# Editing a minibinder against a translation elongation factor-like protein

The target is a translation elongation factor-like protein.

Target sequence: MKVVKEKLVGKITHYFTNIGVAVIEVTTGDLKVGDKIHIKGATSDFEQKIESLQIEHENVEKAKKGQSAGLKTDQQAREGDEVYKIKE

Starting binder sequence: PNLFGKSGWRKLDPEVVRAIRRFLSPRVARKFAEYFSTFNSDDELLLFLYQVKPGGLAAIRRVMRRLGISERDVESVRRFFEAVTRLLEARQ

The predicted pose of the binder on its target:
């Protein structure tokens, strides 16, 4: 049985409940469309695939360290939640 | 009517229109009125502002270059972005 590895890549700095979008600051590595991520916090614990990312009102394929990307989440998240990239 | 008169674009919040007129020259005001009208909601506009804010002047300049706005307007745009951010945050 393989141990699933997760790597911290960022944190949610704001959450828009009306449109279901998290603002994620990438603190290490990157996030790409197609990545599987795990969002964890005091009230959040779920996985999802990144279907799209937005930076400055434009769709992008990748968010790098130092950038803040918009991501539509499958479940409600909160400011302060951590974002992990999942590797198999 | 809205600043651009274009059909099919979202009408801006009157307070955002007032900020555009207060902080920006007429040429720059027209560019931002058009640009912000392409956002689907005020939440999307605030999302944009939250992505620009941590990048400071470099991010503001990047937006200005995309819109064809002269470097000399950077301080006016910075103050404008701060004002709209506060306006939209007050409505959260």
């Amino acid at each position: 049985m393989k141990v699933v590895k997760e790597k911290l890549v960022g944190k949610i700095t704001h959450y828009f409940t009306n449109i279901g979008v998290a603002v994620i600051e990438v603190t290490t590595g990157d996030l790409k469309v197609g990545d599987k991520i795990h969002i964890k916090g005091a009230t959040s614990d779920f996985e999802q695939k990144i279907e799209s990312l937005q930076i400055e009102h434009e769709n992008v394929e990748k968010a790098k360290k130092g950038q803040s990307a918009g991501l539509k989440t499958d479940q409600q998240a909160r400011e302060g939640d951590e974002v992990y990239k999942i590797k198999e | 009517p809205n600043l651009f008169g274009k059909s099919g674009w979202r009408k801006l919040d009157p307070e955002v229109v007032r900020a555009i007129r207060r902080f920006l020259s007429p040429r720059v005001a027209r560019k931002f009125a058009e640009y912000f009208s392409t956002f689907n909601s005020d939440d999307e506009l605030l999302l944009f502002l939250y992505q620009v804010k941590p990048g400071g002047l470099a991010a503001i300049r990047r937006v200005m270059r995309r819109l064809g706005i002269s470097e000399r307007d950077v301080e006016s745009v910075r103050r404008f972005f701060e004002a709209v951010t506060r306006l939209l945050e007050a409505r959260q």

All structures and outcomes here come from computational prediction, and none has been measured in an experiment.

## Gln51 to Leu

Changing Gln51 to Leu in binder helix 3 is predicted to strengthen binding greatly. Glutamine hydrogen-bonds to the backbone of target Gln54, Glu56 and Ser68. Leucine gives up those bonds and lies against target Gln54, Ile55, Ser68, Ala69 and Gly70, while binder Phe48 gains contact with target His57. Nonpolar packing may suit this spot better than a long polar side chain. This variant becomes the parent, the design on which further edits are made.

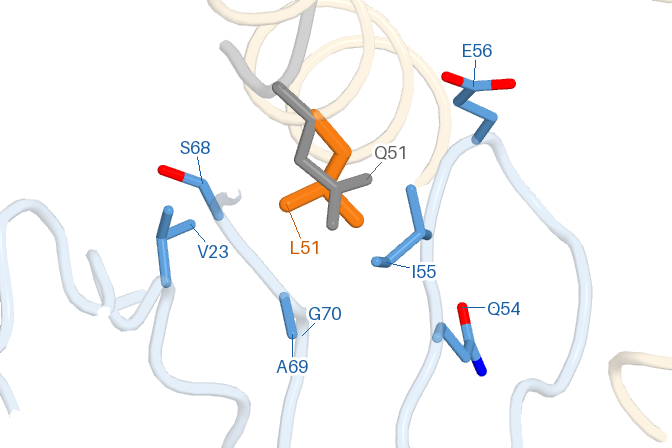
Gln51 to Leu, with the old side chain gray, the new one orange and target residues, including Gln54, Ile55 and Ser68, blue. The close-ups each come from a single predicted structure, whose polar contacts are dashed; the discussion ignores those that don't recur across predictions.

## Arg27 to Asp and Leu51 to Ser

With binder Arg27 changed to Asp and Leu51 to Ser, predicted affinity is much higher. Position 27, in helix 2, has no lasting target contact in either form. Serine still touches target Ile55 and adds a hydrogen bond to the Glu56 backbone. Binder Leu47 now reaches target Gly70 and binder Gln92 meets target His14, although binder Asp43 loses its hydrogen bond to target Asn18.

A small polar residue may let helix 3 settle more snugly, but the effects of the two edits cannot be separated. Both carry forward in the new parent.

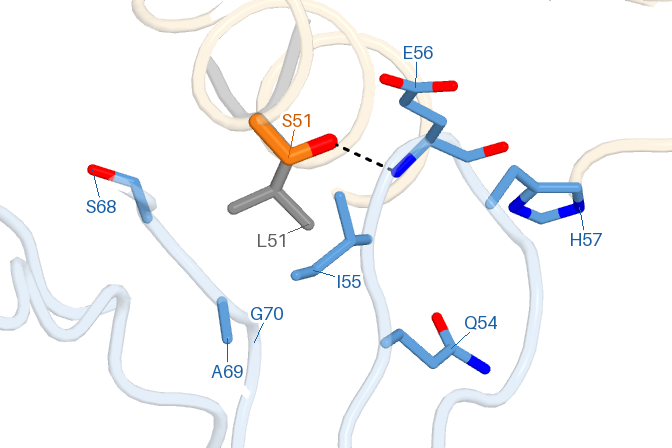
Leu51 to Ser, with target residues including Ile55, Glu56 and Ser68.

## Phe48 to Met

Editing Phe48 to Met in binder helix 3 leaves predicted affinity about the same. Both side chains rest against target Glu56 and His57, so a flexible nonpolar chain can apparently stand in for the ring. The parent keeps Phe48.

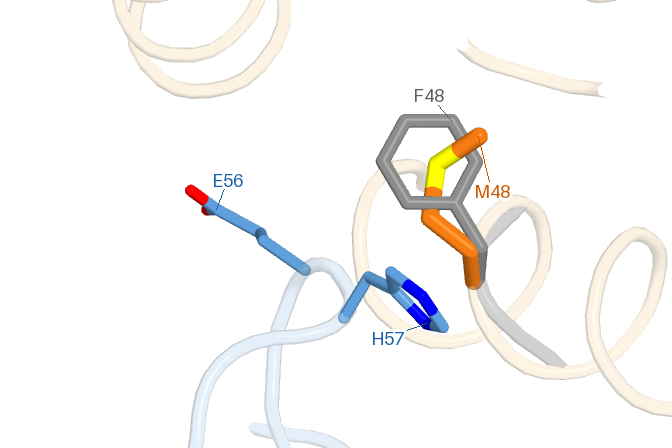
Phe48 to Met beside target Glu56 and His57.

## Arg91 to Gln

The Arg91 to Gln variant is expected to bind about as well as the parent. Neither residue at this site in binder helix 5 engages the target consistently, which fits the lack of effect. The edit is not kept.

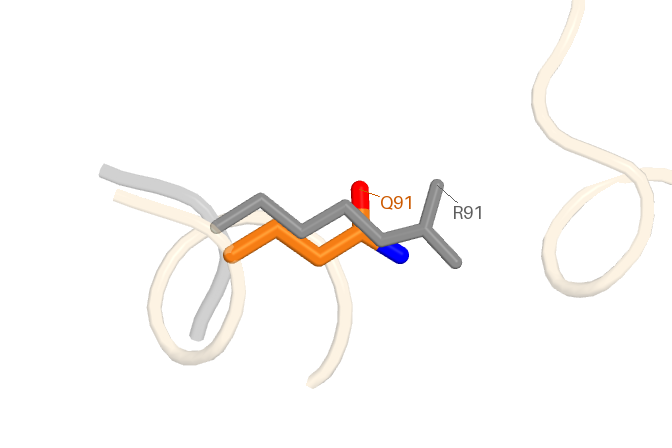
Arg91 to Gln, with no target residue near enough to draw.

## Phe39 to Leu

Changing Phe39 to Leu in a binder loop is predicted to weaken binding. Leucine still meets target His57, but binder Leu47 loses contact with target Gly70. A flat aromatic ring may fit the histidine better and help position the rest of the interface. Phe39 stays.

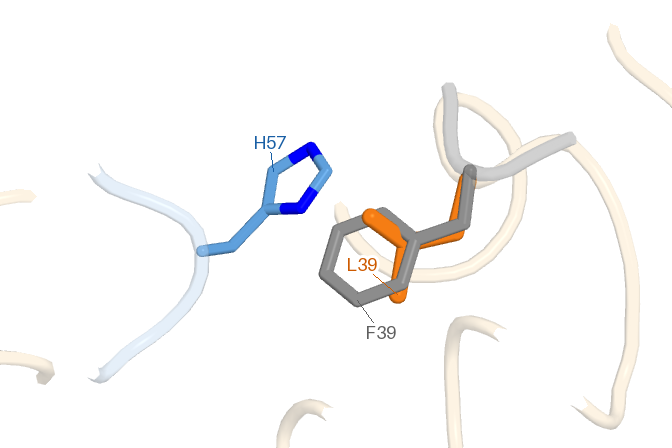
Phe39 to Leu next to target His57.

## Phe39 to Leu and Leu47 to Phe

Combining Phe39 to Leu with Leu47 to Phe is predicted to impair binding severely. In the parent, Phe39 touches target His57, and Leu47 in helix 3 fits against target Phe16, Val21 and Gly70. The variant cannot be placed reliably, so its contacts are unknown. Since Leu39 alone costs less, Phe47 probably adds to the damage, perhaps through its bulk. Neither edit is kept.

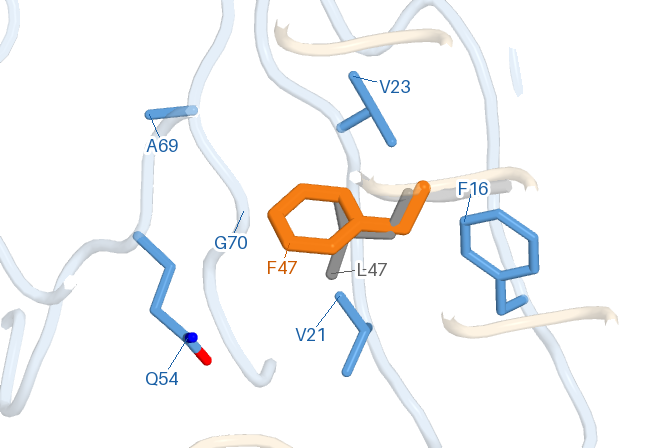
Leu47 to Phe, with target residues including Phe16, Val21 and Gly70.

## Arg66 to His

Predicted affinity is essentially unchanged by Arg66 to His in binder helix 4. Arginine forms a salt bridge with target Glu58 and a hydrogen bond to the Glu56 backbone, whereas histidine only grazes Glu58. Those polar contacts may contribute little overall, perhaps because water competes for them. The parent retains Arg66.

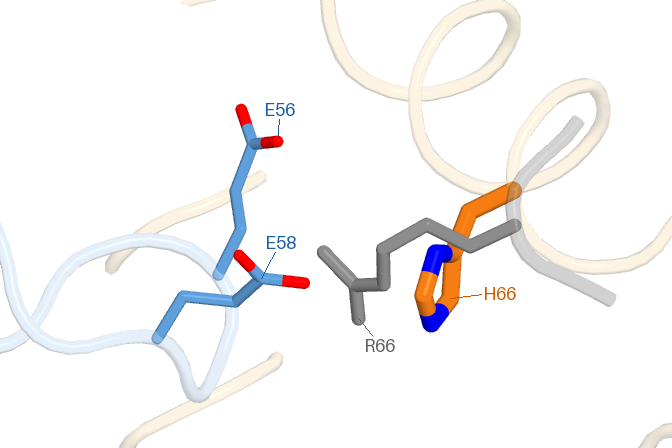
Arg66 to His near target Glu56 and Glu58.

## Val52 to Lys

The Val52 to Lys variant is expected to be a much weaker binder. Both residues contact target Glu56 from helix 3, and lysine adds a salt bridge to it. Binder Arg66 loses its hydrogen bond to that residue's backbone, but the His66 variant tolerates the same loss. The contacts therefore do not explain the result. Val52 stays.

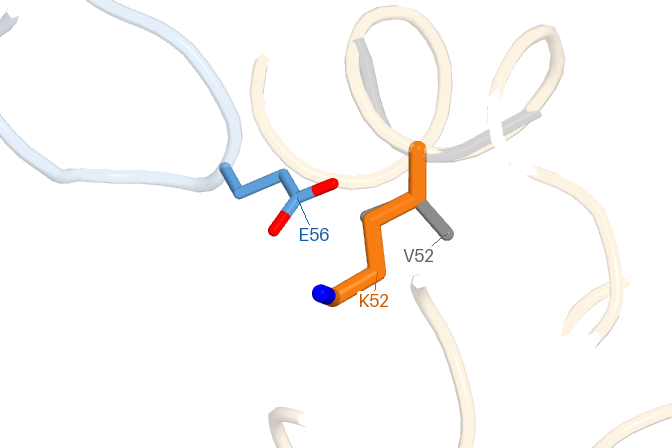
Val52 to Lys beside target Glu56.

## Phe48 to Lys

Changing binder Phe48 to Lys is predicted to weaken binding sharply. The parent's ring covers target Glu56 and His57, while the variant has no dependable bound arrangement. Given that methionine is tolerated, the site seems to need nonpolar surface more than a charge opposite to the glutamate's. The edit is dropped.

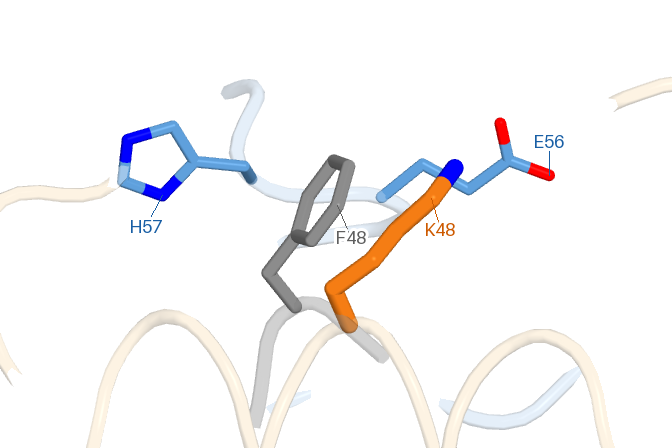
Phe48 to Lys with target Glu56 and His57.

## Phe23 to Tyr

Phe23 to Tyr, in binder helix 1, makes no appreciable difference to predicted binding. Neither ring maintains contact with the target, and the added hydroxyl appears to be accommodated. The parent is unchanged.

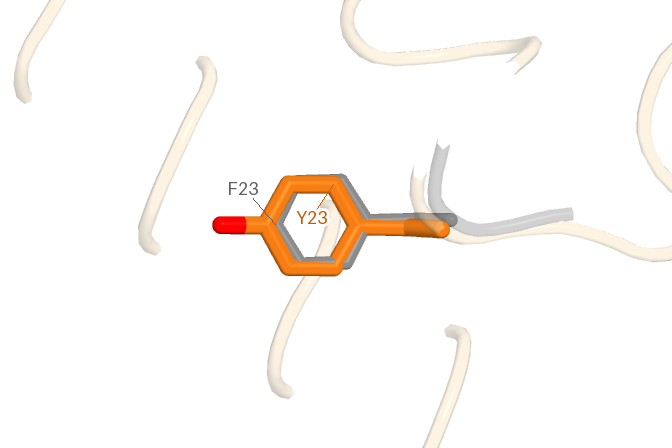
Phe23 to Tyr, with no target residue within drawing range.

## Ser51 to His and Gln92 to Asn

Predicted affinity is far lower when binder Ser51 changes to His and Gln92 to Asn. In the parent, Ser51 hydrogen-bonds to the backbone of target Glu56, and the terminal Gln92 to target His14. The variant's placement is uncertain. Histidine might crowd the backbone, or the shorter asparagine might fall out of reach, but neither edit is tested alone. Both are discarded.

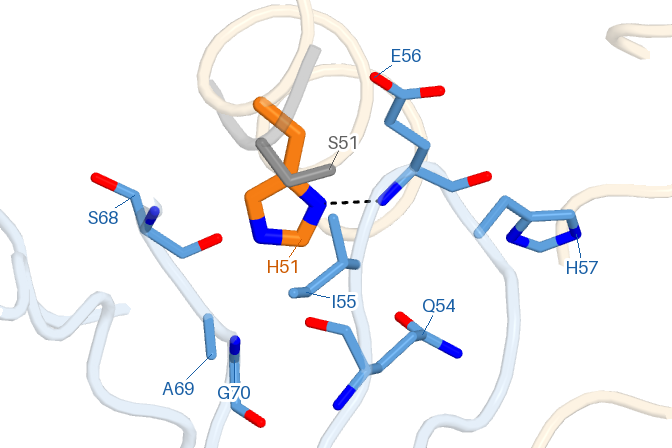
Ser51 to His, with target residues including Ile55, Glu56 and His57.

## Ser51 to Gln and Ala59 to Arg

Together, Ser51 to Gln and Ala59 to Arg are predicted to impair binding greatly. The parent's serine sits against target Ile55 and Glu56, and its Ala59, in helix 4, just brushes that glutamate. No trustworthy complex emerges for the variant. Its poor showing fits the earlier gain on replacing Gln51, though the bulky arginine could also interfere. The parent stands.

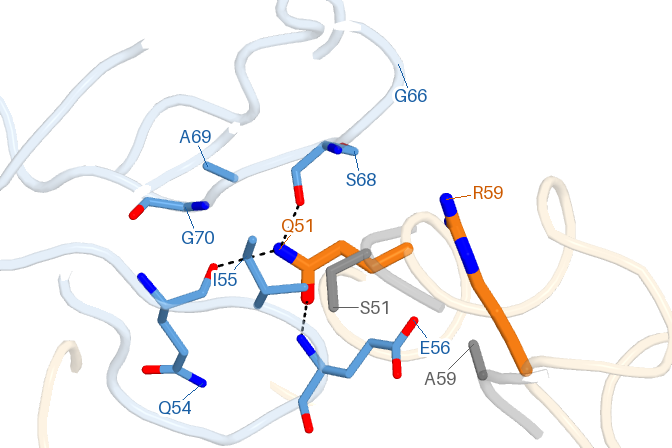
Ser51 to Gln and Ala59 to Arg, with target residues including Ile55, Glu56 and Ser68.

## Arg10 to Glu and Pro54 to Ala

A variant carrying Arg10 to Glu and Pro54 to Ala is expected to be a weaker binder. Loop position 10 has no persistent target contact before or after. In helix 3, proline only skims target Gly66 and Ser68, whereas alanine settles against Ser68, and binder Val52 loses contact with target Glu56. Either altered helix geometry or the charge reversal could be responsible. Neither edit carries forward.

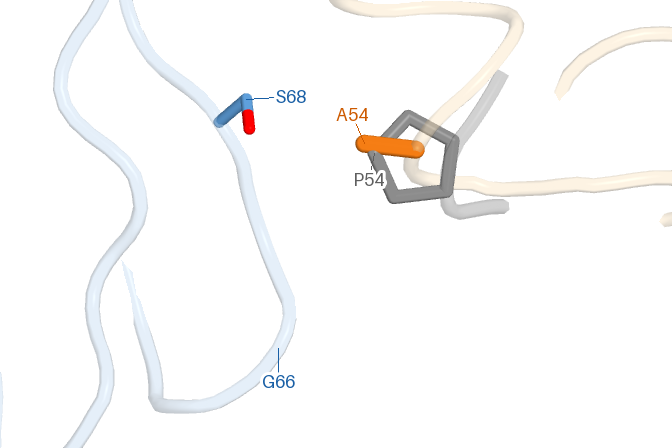
Pro54 to Ala near target Gly66 and Ser68.

## Phe48 to Pro and Tyr50 to Gln

Changing binder Phe48 to Pro and Tyr50 to Gln is predicted to weaken binding drastically. The parent's Phe48 lies against target Glu56 and His57, and its Tyr50 against target His14, Phe16 and Val23. Where the variant would sit is unclear. It loses both aromatic rings, and proline may also distort helix 3, so the cause cannot be assigned to one edit. Both are dropped.

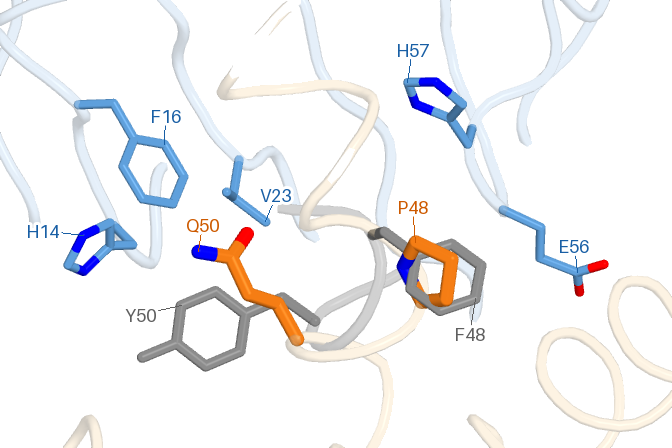
Phe48 to Pro and Tyr50 to Gln laid onto the parent's pose, with target His14, Phe16, Val23, Glu56 and His57.

## Phe39 to Arg and Arg66 to Ser

With binder Phe39 changed to Arg and Arg66 to Ser, predicted affinity is much lower. Arg39 still touches target His57, but Ser66 gives up the contacts with target Glu56 and Glu58. The binder shifts, and its Leu47 leaves target Val21. Earlier single edits suggest that position 39 is the more sensitive, although they test different replacements. The parent is retained.

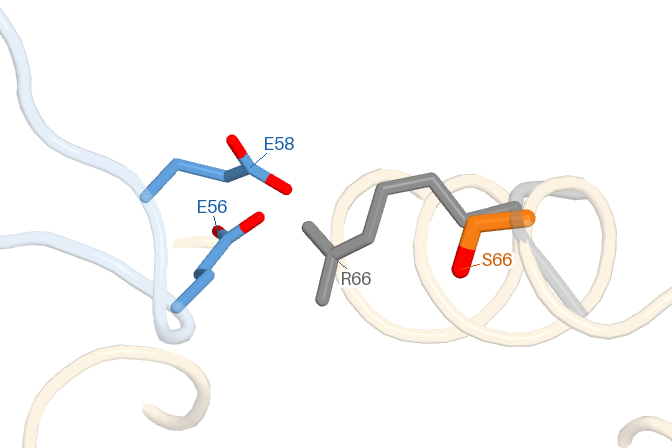
Arg66 to Ser with target Glu56 and Glu58.

## Phe48 to Trp

Editing binder Phe48 to Trp is predicted to impair binding severely. Tryptophan keeps the contacts with target Glu56 and His57, but binder Asp43 separates from target Ile19. Binder Arg66 also loses its hydrogen bond to target Glu56 and its packing against Glu58. The larger ring may keep the surrounding surfaces from meeting properly. Phe48 stays.

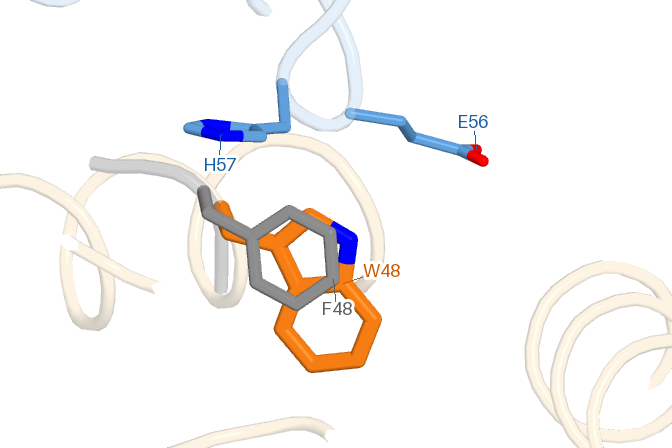
Phe48 to Trp beside target Glu56 and His57.

## Leu47 to Ser

Leu47 to Ser is expected to give a far weaker binder. Leucine spans target Phe16, Val21 and Gly70, while serine reaches only Phe16. A short polar side chain probably leaves this hydrophobic patch poorly covered. The edit is not kept.

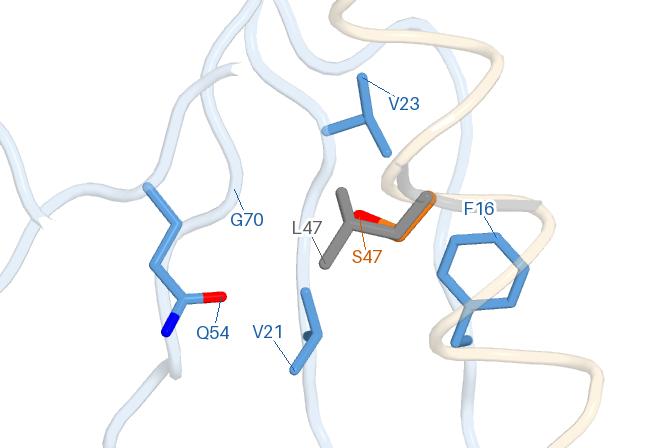
Leu47 to Ser, with target residues including Phe16, Val21 and Gly70.

## Leu47 to Glu and Val52 to Lys

Pairing binder Leu47 to Glu with Val52 to Lys is predicted to weaken binding greatly. The parent's leucine covers the patch around target Phe16, and its valine touches target Glu56; the variant's contacts cannot be read with confidence. Burying glutamate would probably be costly, but Lys52 is already very damaging alone, so the share due to Glu47 is unknown. Neither is adopted.

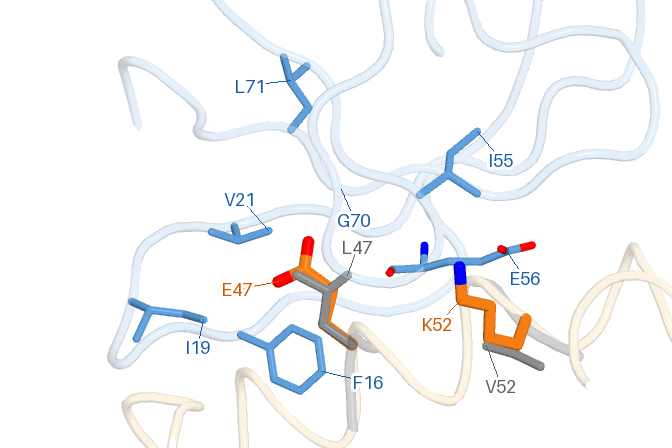
Leu47 to Glu and Val52 to Lys laid onto the parent's pose, with target residues including Phe16, Val21 and Glu56.

## Asp43 to Tyr

Predicted affinity is lower with Asp43 to Tyr in binder helix 3. Tyrosine preserves the contacts with target Phe16 and Ile19 and adds a hydrogen bond to Asn18. Binder Leu3 and Phe4 also reach target Gln54 and Val21, respectively, but binder Gln92 loses its hold on target His14. That loss may outweigh the gains, though the contacts alone cannot settle it. Asp43 stays.

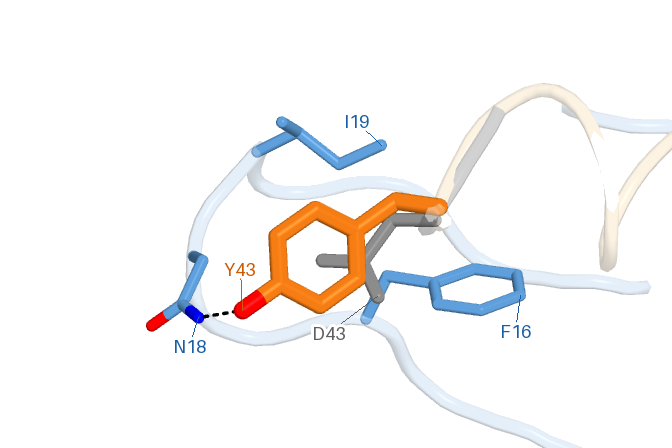
Asp43 to Tyr with target Phe16, Asn18 and Ile19.

## The final design and what the target wants

The best design carries Arg27 to Asp and Gln51 to Ser, the latter by way of leucine. Its interface is modelled with confidence, and its predicted affinity is much higher than that of the starting binder.

Final binder sequence: PNLFGKSGWRKLDPEVVRAIRRFLSPDVARKFAEYFSTFNSDDELLLFLYSVKPGGLAAIRRVMRRLGISERDVESVRRFFEAVTRLLEARQ

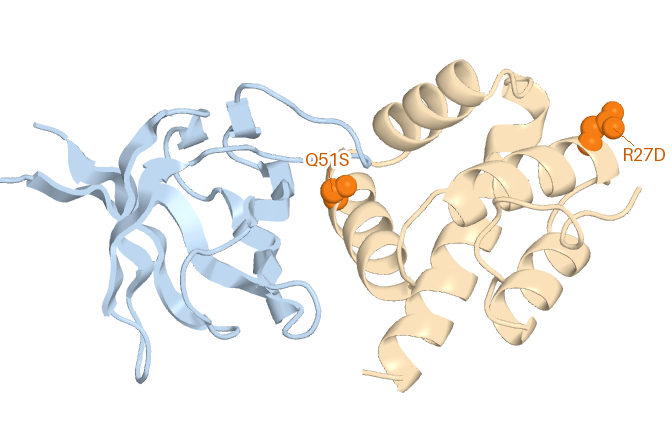
The final complex, with the target pale blue, the binder pale orange and the side chains changed by Arg27 to Asp and Gln51 to Ser as orange spheres.

The predictions favor an interface built on binder helix 3, with Asp43, Leu46, Leu47 and Tyr50 gathered around target Phe16. Binder position 47 does best with a medium-sized aliphatic side chain. Position 48 accepts phenylalanine or methionine against target Glu56 and His57, and loop position 39 prefers phenylalanine beside the same histidine. At binder position 51, the favored residue is a small serine that bonds to the target backbone, although its advantage is seen only together with Asp27.

Around this core, binder Gln92 meets target His14, and binder Arg62 and Arg66 pair with target Glu56 and Glu58, though position 66 also tolerates histidine. The predictions argue against lysine at binder positions 48 and 52, tryptophan at 48, serine at 47 and tyrosine at 43. Overall, they favor side chains of fitting size and polarity over those that merely add a salt bridge or more contact.